Reshaping a nanobody interface against a Halorubellus DUF6176 protein

The starting design is a nanobody of 119 residues that meets its target, a DUF6176 family protein from Halorubellus, with its CDR1 and CDR3 loops. Every structure and binding outcome here is a prediction, with no experimental measurement behind it.

Target sequence: MTEVQLARCEVRSGKEDRIRDWYETLANDRFSETAASLVSEGTLTESAFLQQNEGGASYLYVLMEWTDSDDAPPSADETLAIVEEHHDVLAETLVGEDWEELEPLGHMVNPER

Starting nanobody: QVKLQESGGGLVQPGESLTLSCAVSVRTGGKLDLGWYRQAPGKQREMVASITDDGSTNYLDSVKGRFTVSRDNTKNTVKLQMNSLKPEDTAIYYCNAILTGFSVTLDYWGQGTQVTVSS

Co-folded model of the target and the binder:
Amino acid sequence: MTEVQLARCEVRSGKEDRIRDWYETLANDRFSETAASLVSEGTLTESAFLQQNEGGASYLYVLMEWTDSDDAPPSADETLAIVEEHHDVLAETLVGEDWEELEPLGHMVNPER
Amino acid sequence: QVKLQESGGGLVQPGESLTLSCAVSVRTGGKLDLGWYRQAPGKQREMVASITDDGSTNYLDSVKGRFTVSRDNTKNTVKLQMNSLKPEDTAIYYCNAILTGFSVTLDYWGQGTQVTVSS
Repeated sequence: MTEVQLARCEVRSGKEDRIRDWYETLANDRFSETAASLVSEGTLTESAFLQQNEGGASYLYVLMEWTDSDDAPPSADETLAIVEEHHDVLAETLVGEDWEELEPLGHMVNPER
Repeated sequence: QVKLQESGGGLVQPGESLTLSCAVSVRTGGKLDLGWYRQAPGKQREMVASITDDGSTNYLDSVKGRFTVSRDNTKNTVKLQMNSLKPEDTAIYYCNAILTGFSVTLDYWGQGTQVTVSS
């Protein structure tokens, strides 16, 4: 079985393109480092979404999926650089890194996947 | 979704022991750091003991040698063994969990359990 978690954080005004460019980097040019970090955490997927509002605050939404397995892999030292860089970008782009968790209502998984 | 449930608080005499327990309802393979904080009337909440995902511990100086934090990763529980209790240990004790993913860090708190050491 898998579990999901959704959280959001306000994006600092004018930092929306910085977040777009950084997530493109994480998902493409530096994907192997990103993937190594997800593996060490036991995270199956992480998906990021930007809501950019006219006349209001923008939000970064992050949807995480993991298995409810009891196995917890140890942290890998090789992921330290990407993790630190990612949090530096988040500190630059997010308001306070004050994540707000959203209430999950349902997680319907195709049993044949 | 995440729930923290403390148990084990109560009224005791000086020098007695209590064991606090916290059940953490988190279903993740991510990094989970656990801890205990306390707040006495008129004082700020202070960290008492912490235990990281990899088992490293840290303690408030005034409780070192008397309190021991431990965790059971198969049950996602954290315990605080409190020995040689003093009236100064009287406070509400809160379980804390910090869940750290690649991007998101979420901080969870229990409702607290009262520990009262008679004077």

Residues are numbered sequentially along each chain, not by an antibody scheme.

In CDR3, Phe102 lies among the target's helical Leu26, Thr34, Ser37, Leu38, Ile82, Val83 and His86. Ser103 hydrogen-bonds to target Tyr23, Glu46 and His86, while Val104 rests on the target's strand residues Ala7, Val62 and Met64 and on its Trp99. Leu106 and Tyr108 reach target Gln5 and Glu101. In CDR1, Arg27 and Thr28 meet target Trp66, and Gly30 makes a backbone-to-backbone hydrogen bond with target Glu41. This design is the current lead until a variant outranks it. All mutations are in the binder.

As a result of Arg27→Tyr/Phe102→Tyr/Ser103→Val, predicted affinity decreases sharply. No reliable complex emerges, so the new contacts are unknown. Valine cannot supply the hydrogen bonds of the Ser103 hydroxyl, a plausible cost, although the other mutations may share the blame.

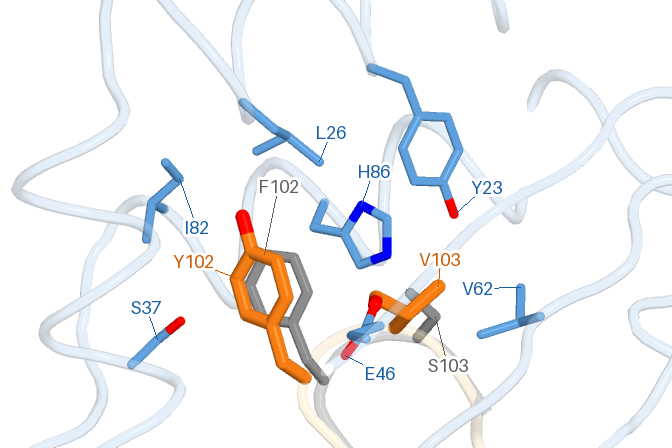
Phe102→Tyr and Ser103→Val near target Tyr23, Leu26, Glu46 and His86, with old side chains gray, new ones orange and target residues blue. Only one of the repeated predictions is pictured each time, with dashes for its possible hydrogen bonds; the text follows the consensus of the predictions, so the two can differ.

With Phe102→Thr/Ser103→His, modelled binding drops steeply, and the binder's placement is again uncertain. Threonine is probably too small to fill the phenylalanine's space between the target helices, and histidine too large for the serine's.

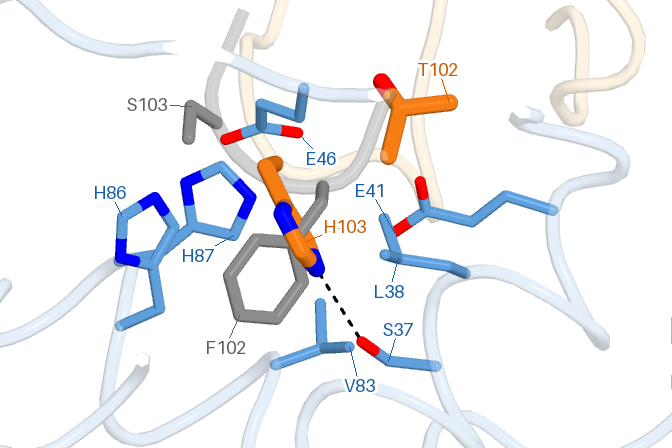
Phe102→Thr and Ser103→His beside target Leu38, Glu46, Val83 and His86.

Given Gly29→Asn/Phe102→Tyr/Ser103→Glu, the model expects greatly diminished binding. It settles on no pose. Glutamate at 103 would bring a negative charge toward target Glu46, which may explain the result. Little can be learned about Asn29 in this company.

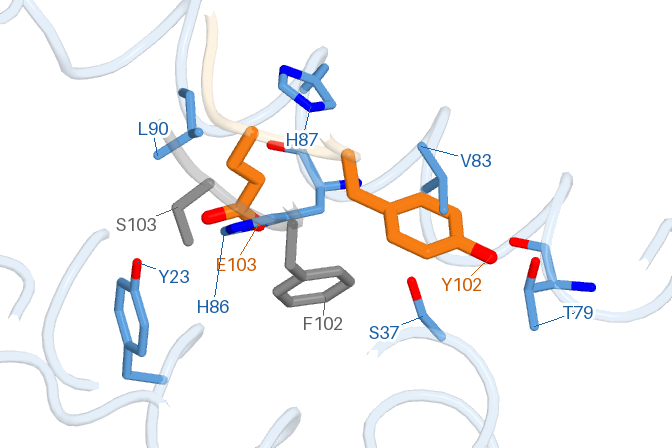
Phe102→Tyr and Ser103→Glu, laid onto the earlier design's pose, near target Tyr23, Ser37 and His86.

Gly30→Ser/Tyr108→Phe is predicted to weaken binding. Without its hydroxyl, residue 108 gives up its hydrogen bonds to target Gln5 and Glu101 and only grazes them. Ser30 loses the backbone bond to target Glu41. Each mutation removes polar contact, and their costs cannot be separated.

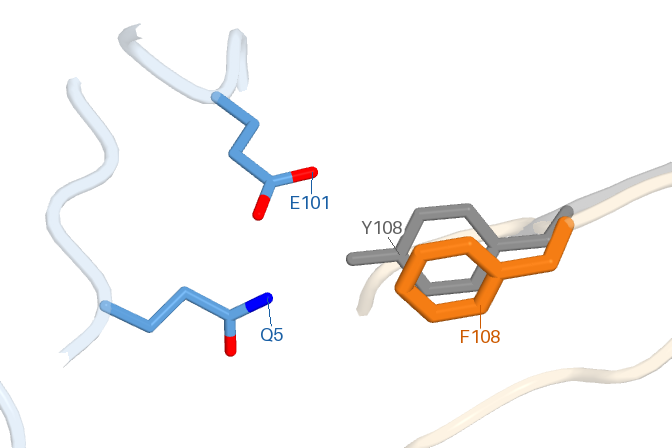
Tyr108→Phe beside target Gln5 and Glu101.

Modelling of Lys31→Tyr/Gly101→Arg places it above the current lead. Lys31 had no lasting contact, whereas tyrosine hydrogen-bonds to target Ser40 and the backbone of Ser40 and Glu41, and leans against Glu41. Gly101 only brushed the target, but arginine hydrogen-bonds to its Gln5 and lies along its Met64 and Trp66. Both side chains combine a nonpolar surface with a polar tip, which seems to suit this mixed patch. The pair is carried forward.

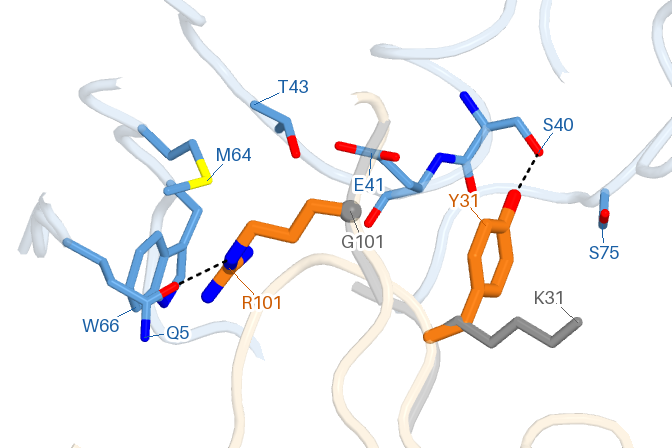
Lys31→Tyr and Gly101→Arg with target Gln5, Ser40, Glu41, Met64 and Trp66.

The predicted effect of Leu99→Phe/Phe102→Leu on binding is a reduction. Leu102 still touches target Leu38, Glu46 and His86 but no longer reaches Leu26, Thr34, Ser37, Ile82 or Val83, suggesting an underfilled pocket. Phe99 makes no persistent contact, and a new backbone bond from binder Ser103 to target Trp99 does not make up the difference.

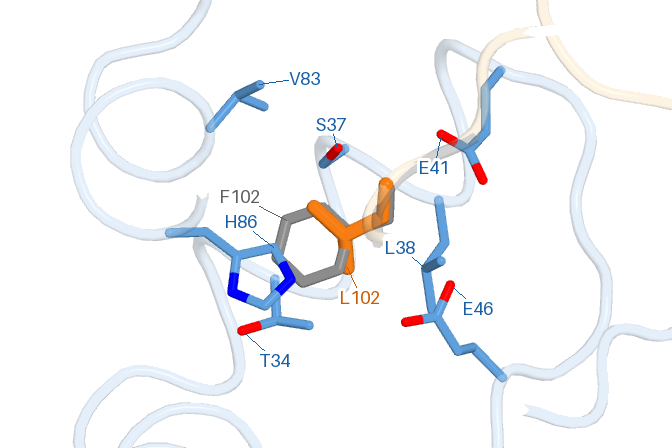
Phe102→Leu among target Thr34, Ser37, Leu38, Val83 and His86.

Following Arg101→Ser/Leu106→Met, computed affinity decreases. Methionine keeps the leucine's contacts with target Trp99 and Glu101. Serine, however, loses the arginine's bond to target Gln5 and its close fit against Met64 and Trp66, making the shortened side chain the likelier cause.

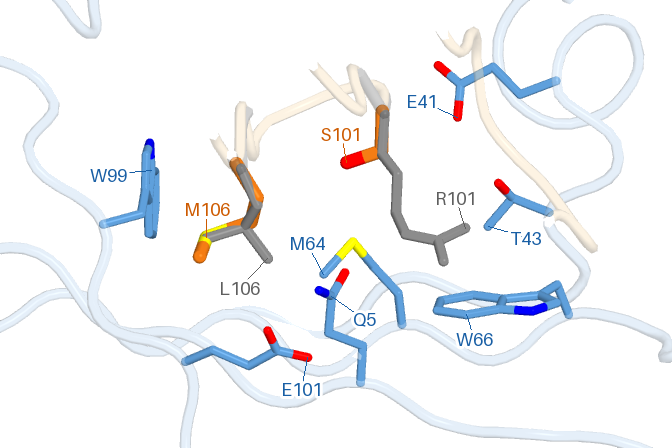
Arg101→Ser and Leu106→Met near target Gln5, Met64, Trp66, Trp99 and Glu101.

With Gly30→Arg/Val104→Phe, binding drops, according to the model. Arg30 trades the backbone bond with target Glu41 for contacts at Ser40, Asp70 and Ala72, and binder Thr28 leaves target Trp66. Phe104 keeps the valine's partners and adds target Gln5. The contacts do not settle whether the ring crowds its site or the CDR1 rearrangement is responsible.

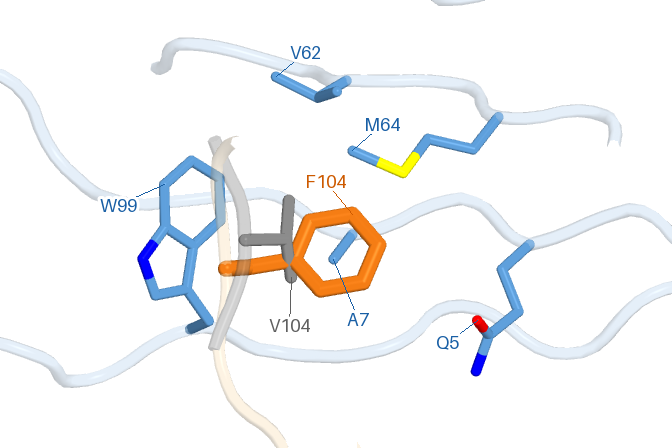
Val104→Phe against target Gln5, Ala7, Val62, Met64 and Trp99.

Given Arg27→His/Tyr31→Asn/Ser103→Glu, expected binding is much diminished, and no dependable pose is found. The tyrosine that engaged target Ser40 and Glu41 is gone. This variant also disrupts the complex with Phe102 intact, which strengthens the suspicion that the site around residue 103 cannot accept glutamate.

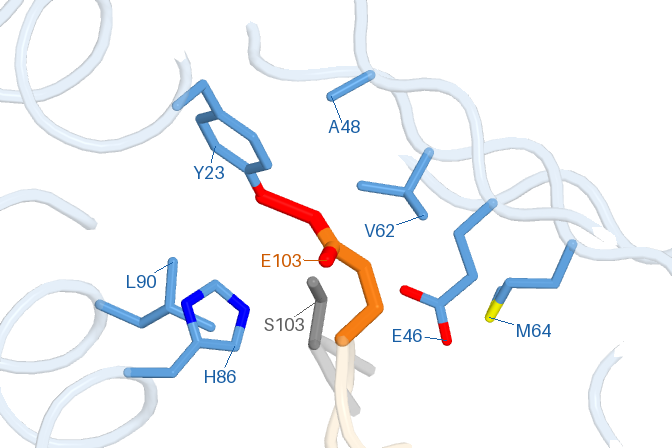
Ser103→Glu among target Tyr23, Glu46, Val62 and His86.

Asp54→Gly/Ser103→Gly weakens predicted binding. Residue 54, in CDR2, has no stable contact in either form. Gly103 lets the binder dock but forfeits the hydrogen bonds to target Tyr23, Glu46 and His86, and binder Tyr31, Phe102 and Val104 each lose some contact. The serine therefore appears to contribute through its hydroxyl as well as its small size.

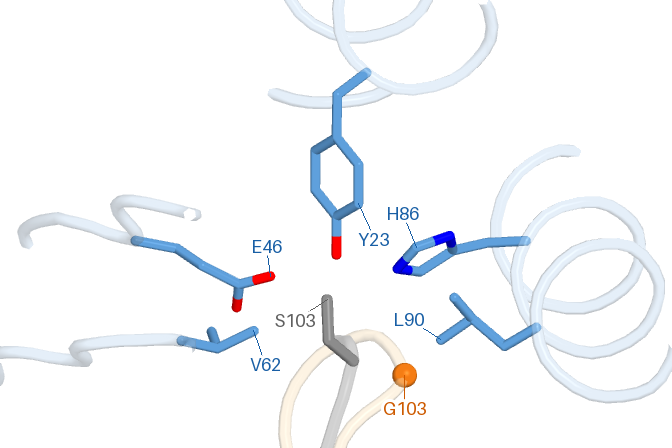
Ser103→Gly near target Tyr23, Glu46, Val62 and His86.

Modelling ranks Val26→Leu/Gly29→Asn/Thr57→Ile above the current lead. Gly29 only skimmed the target, whereas asparagine hydrogen-bonds to its loop residue Thr43 and rests against its Trp66. Neither Leu26 nor Ile57 of the binder holds a contact, so Asn29 is the likeliest contributor. Elsewhere, binder Arg27 and Ser103 gain backbone bonds to target Trp66 and Trp99, respectively, and Arg101 exchanges target Trp66 for Glu41, while Phe102 loses touch with target Glu46 and His87. All three mutations are kept.

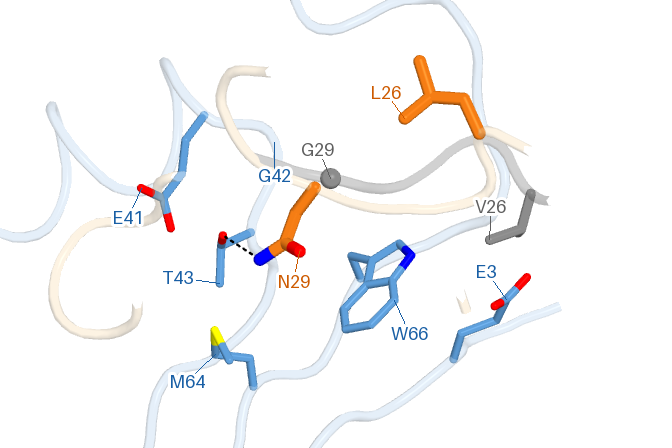
Val26→Leu and Gly29→Asn near target Glu3, Glu41, Thr43 and Trp66.

The computed effect of Asn29→Asp/Gly30→Tyr/Phe102→Tyr is a large reduction in binding. Asp29 loses target Thr43 and Trp66, perhaps because its charge is unwelcome near Glu41. Tyr30 abandons the Glu41 backbone bond for target Ala72 and Pro73. Tyr102 stays at the helices but loses target Leu26, Ile82 and Val83, as though its hydroxyl fits poorly among these nonpolar side chains.

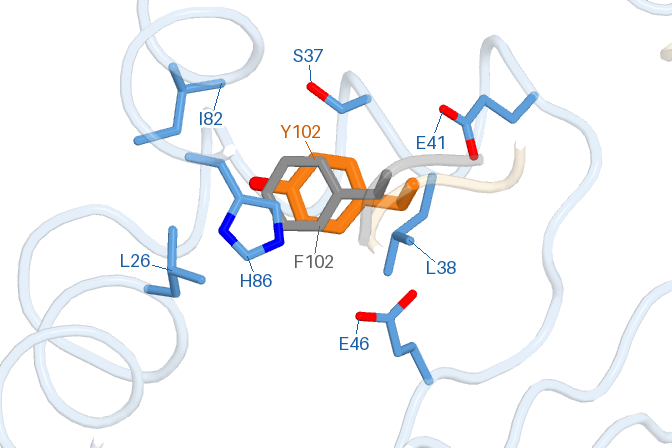
Phe102→Tyr near target Leu26, Leu38, Glu46, Ile82 and His86.

As a result of Arg27→Asn/Asp53→Ile/Arg101→His, predicted affinity decreases greatly. Asn27 loses the backbone bond to target Trp66. His101 retains target Gln5 and Met64 but not Glu41, and Ile53 picks up target Pro73 and Ala76. These modest shifts do not fully explain the fall, though removing two positive charges facing an acidic target may contribute.

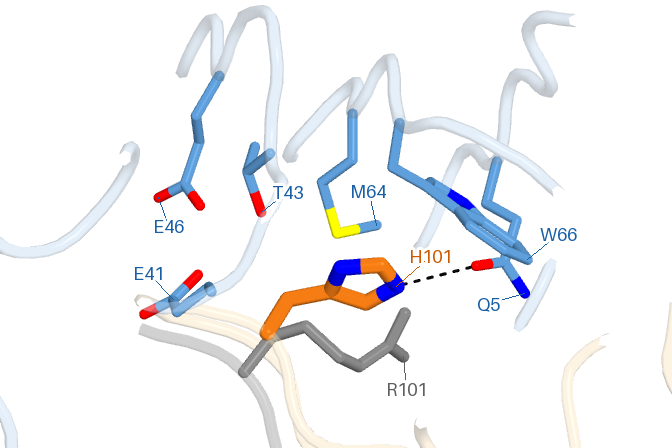
Arg101→His beside target Gln5, Glu41, Met64 and Trp66.

With Leu26→Pro/Ser56→Ile, modelled binding rises. The binder's leucine had no regular partner, but proline sits against target Glu3. Its ring restricts the backbone and may steady CDR1. Residue 56 stays clear of the target, so the contacts reveal no role for it. Binder Ser103 gains contact with target Trp99, while Thr28 slips from target Trp66. This variant becomes the current lead.

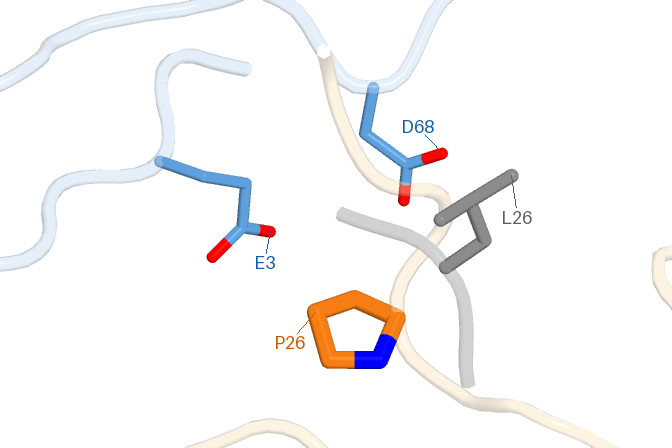
Leu26→Pro near target Glu3 and Asp68, with the old binder laid onto the new pose.

Given Arg27→Tyr/Phe102→Met/Tyr108→Met, the model expects far weaker binding. In the current lead, Arg27 forms a salt bridge with target Asp70, which neutral tyrosine cannot reproduce. Met102 loses target Ser37, Ile82 and Val83, suggesting that a flexible chain replaces the ring poorly. Met108 has no hydroxyl to offer target Gln5 and Glu101 and loses both.

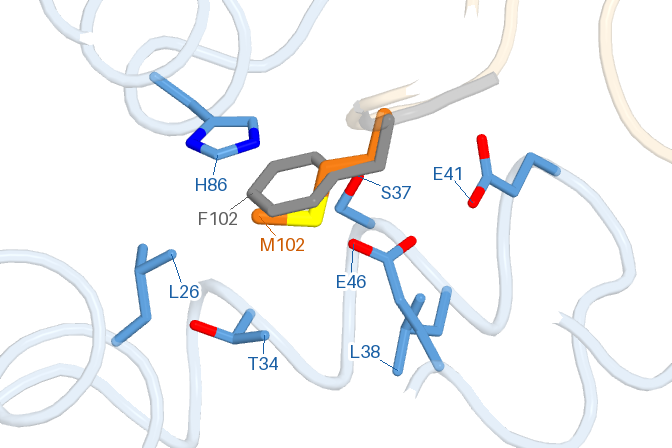
Phe102→Met among target Leu26, Thr34, Ser37, Leu38 and His86.

Gly30→Asn/Tyr108→Ser is predicted to weaken binding substantially. Ser108 has a hydroxyl but apparently lacks the reach to bring it to target Gln5 and Glu101. Asn30 loses the backbone bond to target Glu41, and neighbouring binder residues lose their hold on target Glu3, Thr43 and the Trp66 backbone bond. Glycine may permit a loop shape that other residues resist.

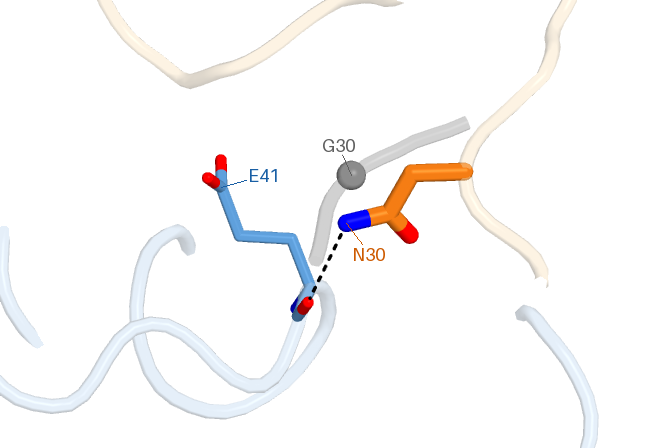
Gly30→Asn beside target Glu41.

Modelling of Asn29→Ile/Arg101→Ser/Ser103→Ala places it far below the current lead. Ile29 leaves target Thr43 and Trp66, and Ser101 exchanges the arginine's contacts for a backbone bond to target His87. Ala103 touches target Glu46 and Met64 but makes none of the serine's hydrogen bonds. The whole binder shifts, plausibly because several polar anchors disappear together.

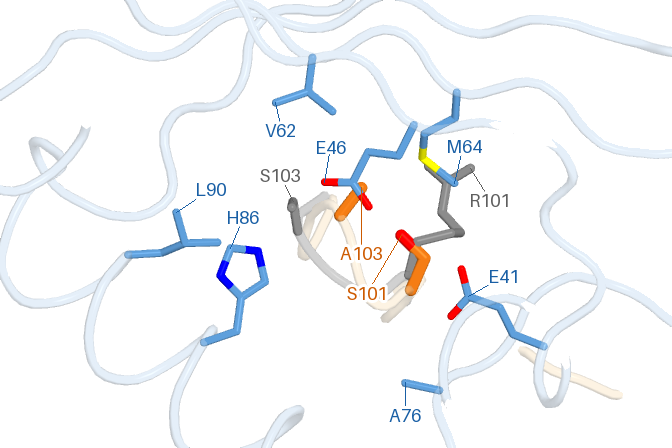
Arg101→Ser and Ser103→Ala near target Glu41, Glu46, Met64 and His86.

The expected effect of Thr28→Ser/Ser103→Ile is a severe reduction in binding, with no credible pose. Thr28 had only a glancing contact with target Trp66, and its replacement is conservative. The more probable cause is isoleucine, which puts branched, nonpolar bulk into the serine's polar site.

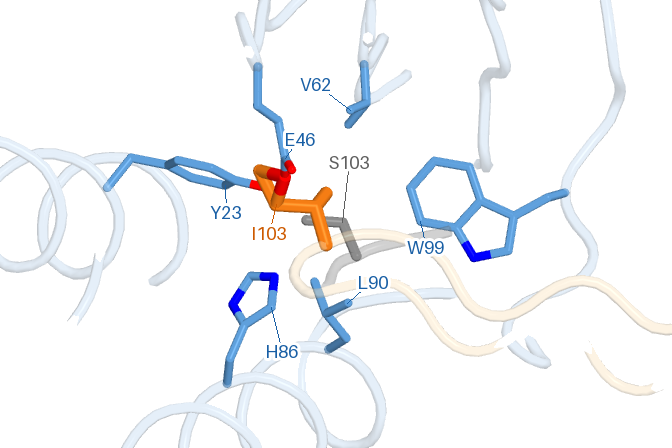
Ser103→Ile among target Tyr23, Glu46, Val62, His86 and Trp99.

Following Gly30→Ser/Tyr31→His/Arg101→Glu, computed affinity decreases steeply. Ser30 loses the backbone bond to target Glu41, and His31 no longer bonds to target Ser40. The binder's new Glu101 finds target Thr43 and keeps Met64, but it loses Gln5 and sits close to the like-charged Glu41. Repulsion probably compounds the loosening of CDR1.

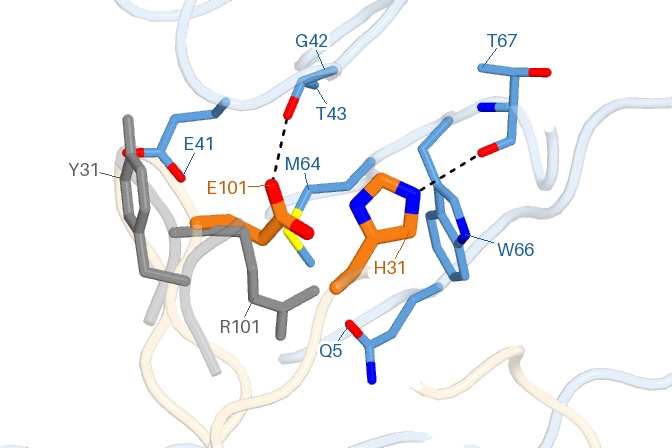
Tyr31→His and Arg101→Glu near target Gln5, Glu41, Thr43 and Met64.

The best design overall is the lead established by Leu26→Pro/Ser56→Ile. Relative to the start it carries Val26→Pro/Gly29→Asn/Lys31→Tyr/Ser56→Ile/Thr57→Ile/Gly101→Arg. Its predicted binding is far better, and its interface is modelled with confidence.

Final nanobody: QVKLQESGGGLVQPGESLTLSCAVSPRTNGYLDLGWYRQAPGKQREMVASITDDGIINYLDSVKGRFTVSRDNTKNTVKLQMNSLKPEDTAIYYCNAILTRFSVTLDYWGQGTQVTVSS

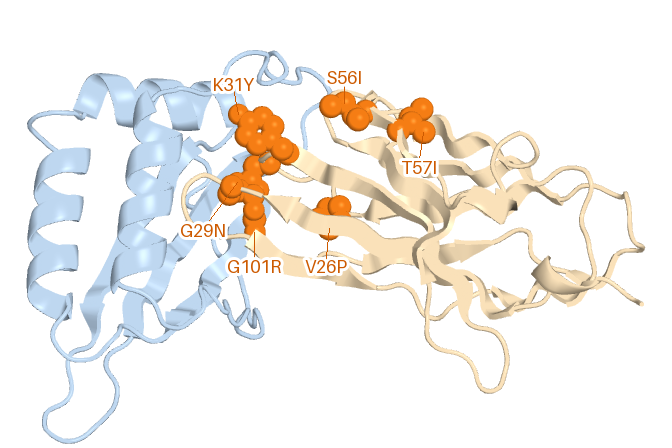
The final complex, with the target pale blue, the binder pale orange and side chains that differ from the start as orange spheres.

The predictions favor an interface built around the binder's CDR3, although mutations were always made in groups and individual roles remain inferences. Position 102 calls for phenylalanine to fill the space between the target helices. Position 103 calls for serine, small enough to fit and able to bond with target Tyr23, Glu46 and His86. Valine at 104 and leucine at 106 cover the nonpolar surface around target Trp99. Arginine at 101 and tyrosine at 108 provide long side chains with polar ends that reach target Gln5.

In CDR1, the predictions favor proline at 26, arginine at 27 facing target Asp70, asparagine at 29 for target Thr43, glycine at 30 for the backbone bond to target Glu41, and tyrosine at 31 for target Ser40. The isoleucines at 56 and 57 have no evident interface role. The changes to avoid are anything larger than serine at 103 or lacking its hydroxyl, a smaller or hydroxylated side chain at 102, any side chain at 30, loss of the tyrosine at 108, and negative charge near target Glu41 or Glu46.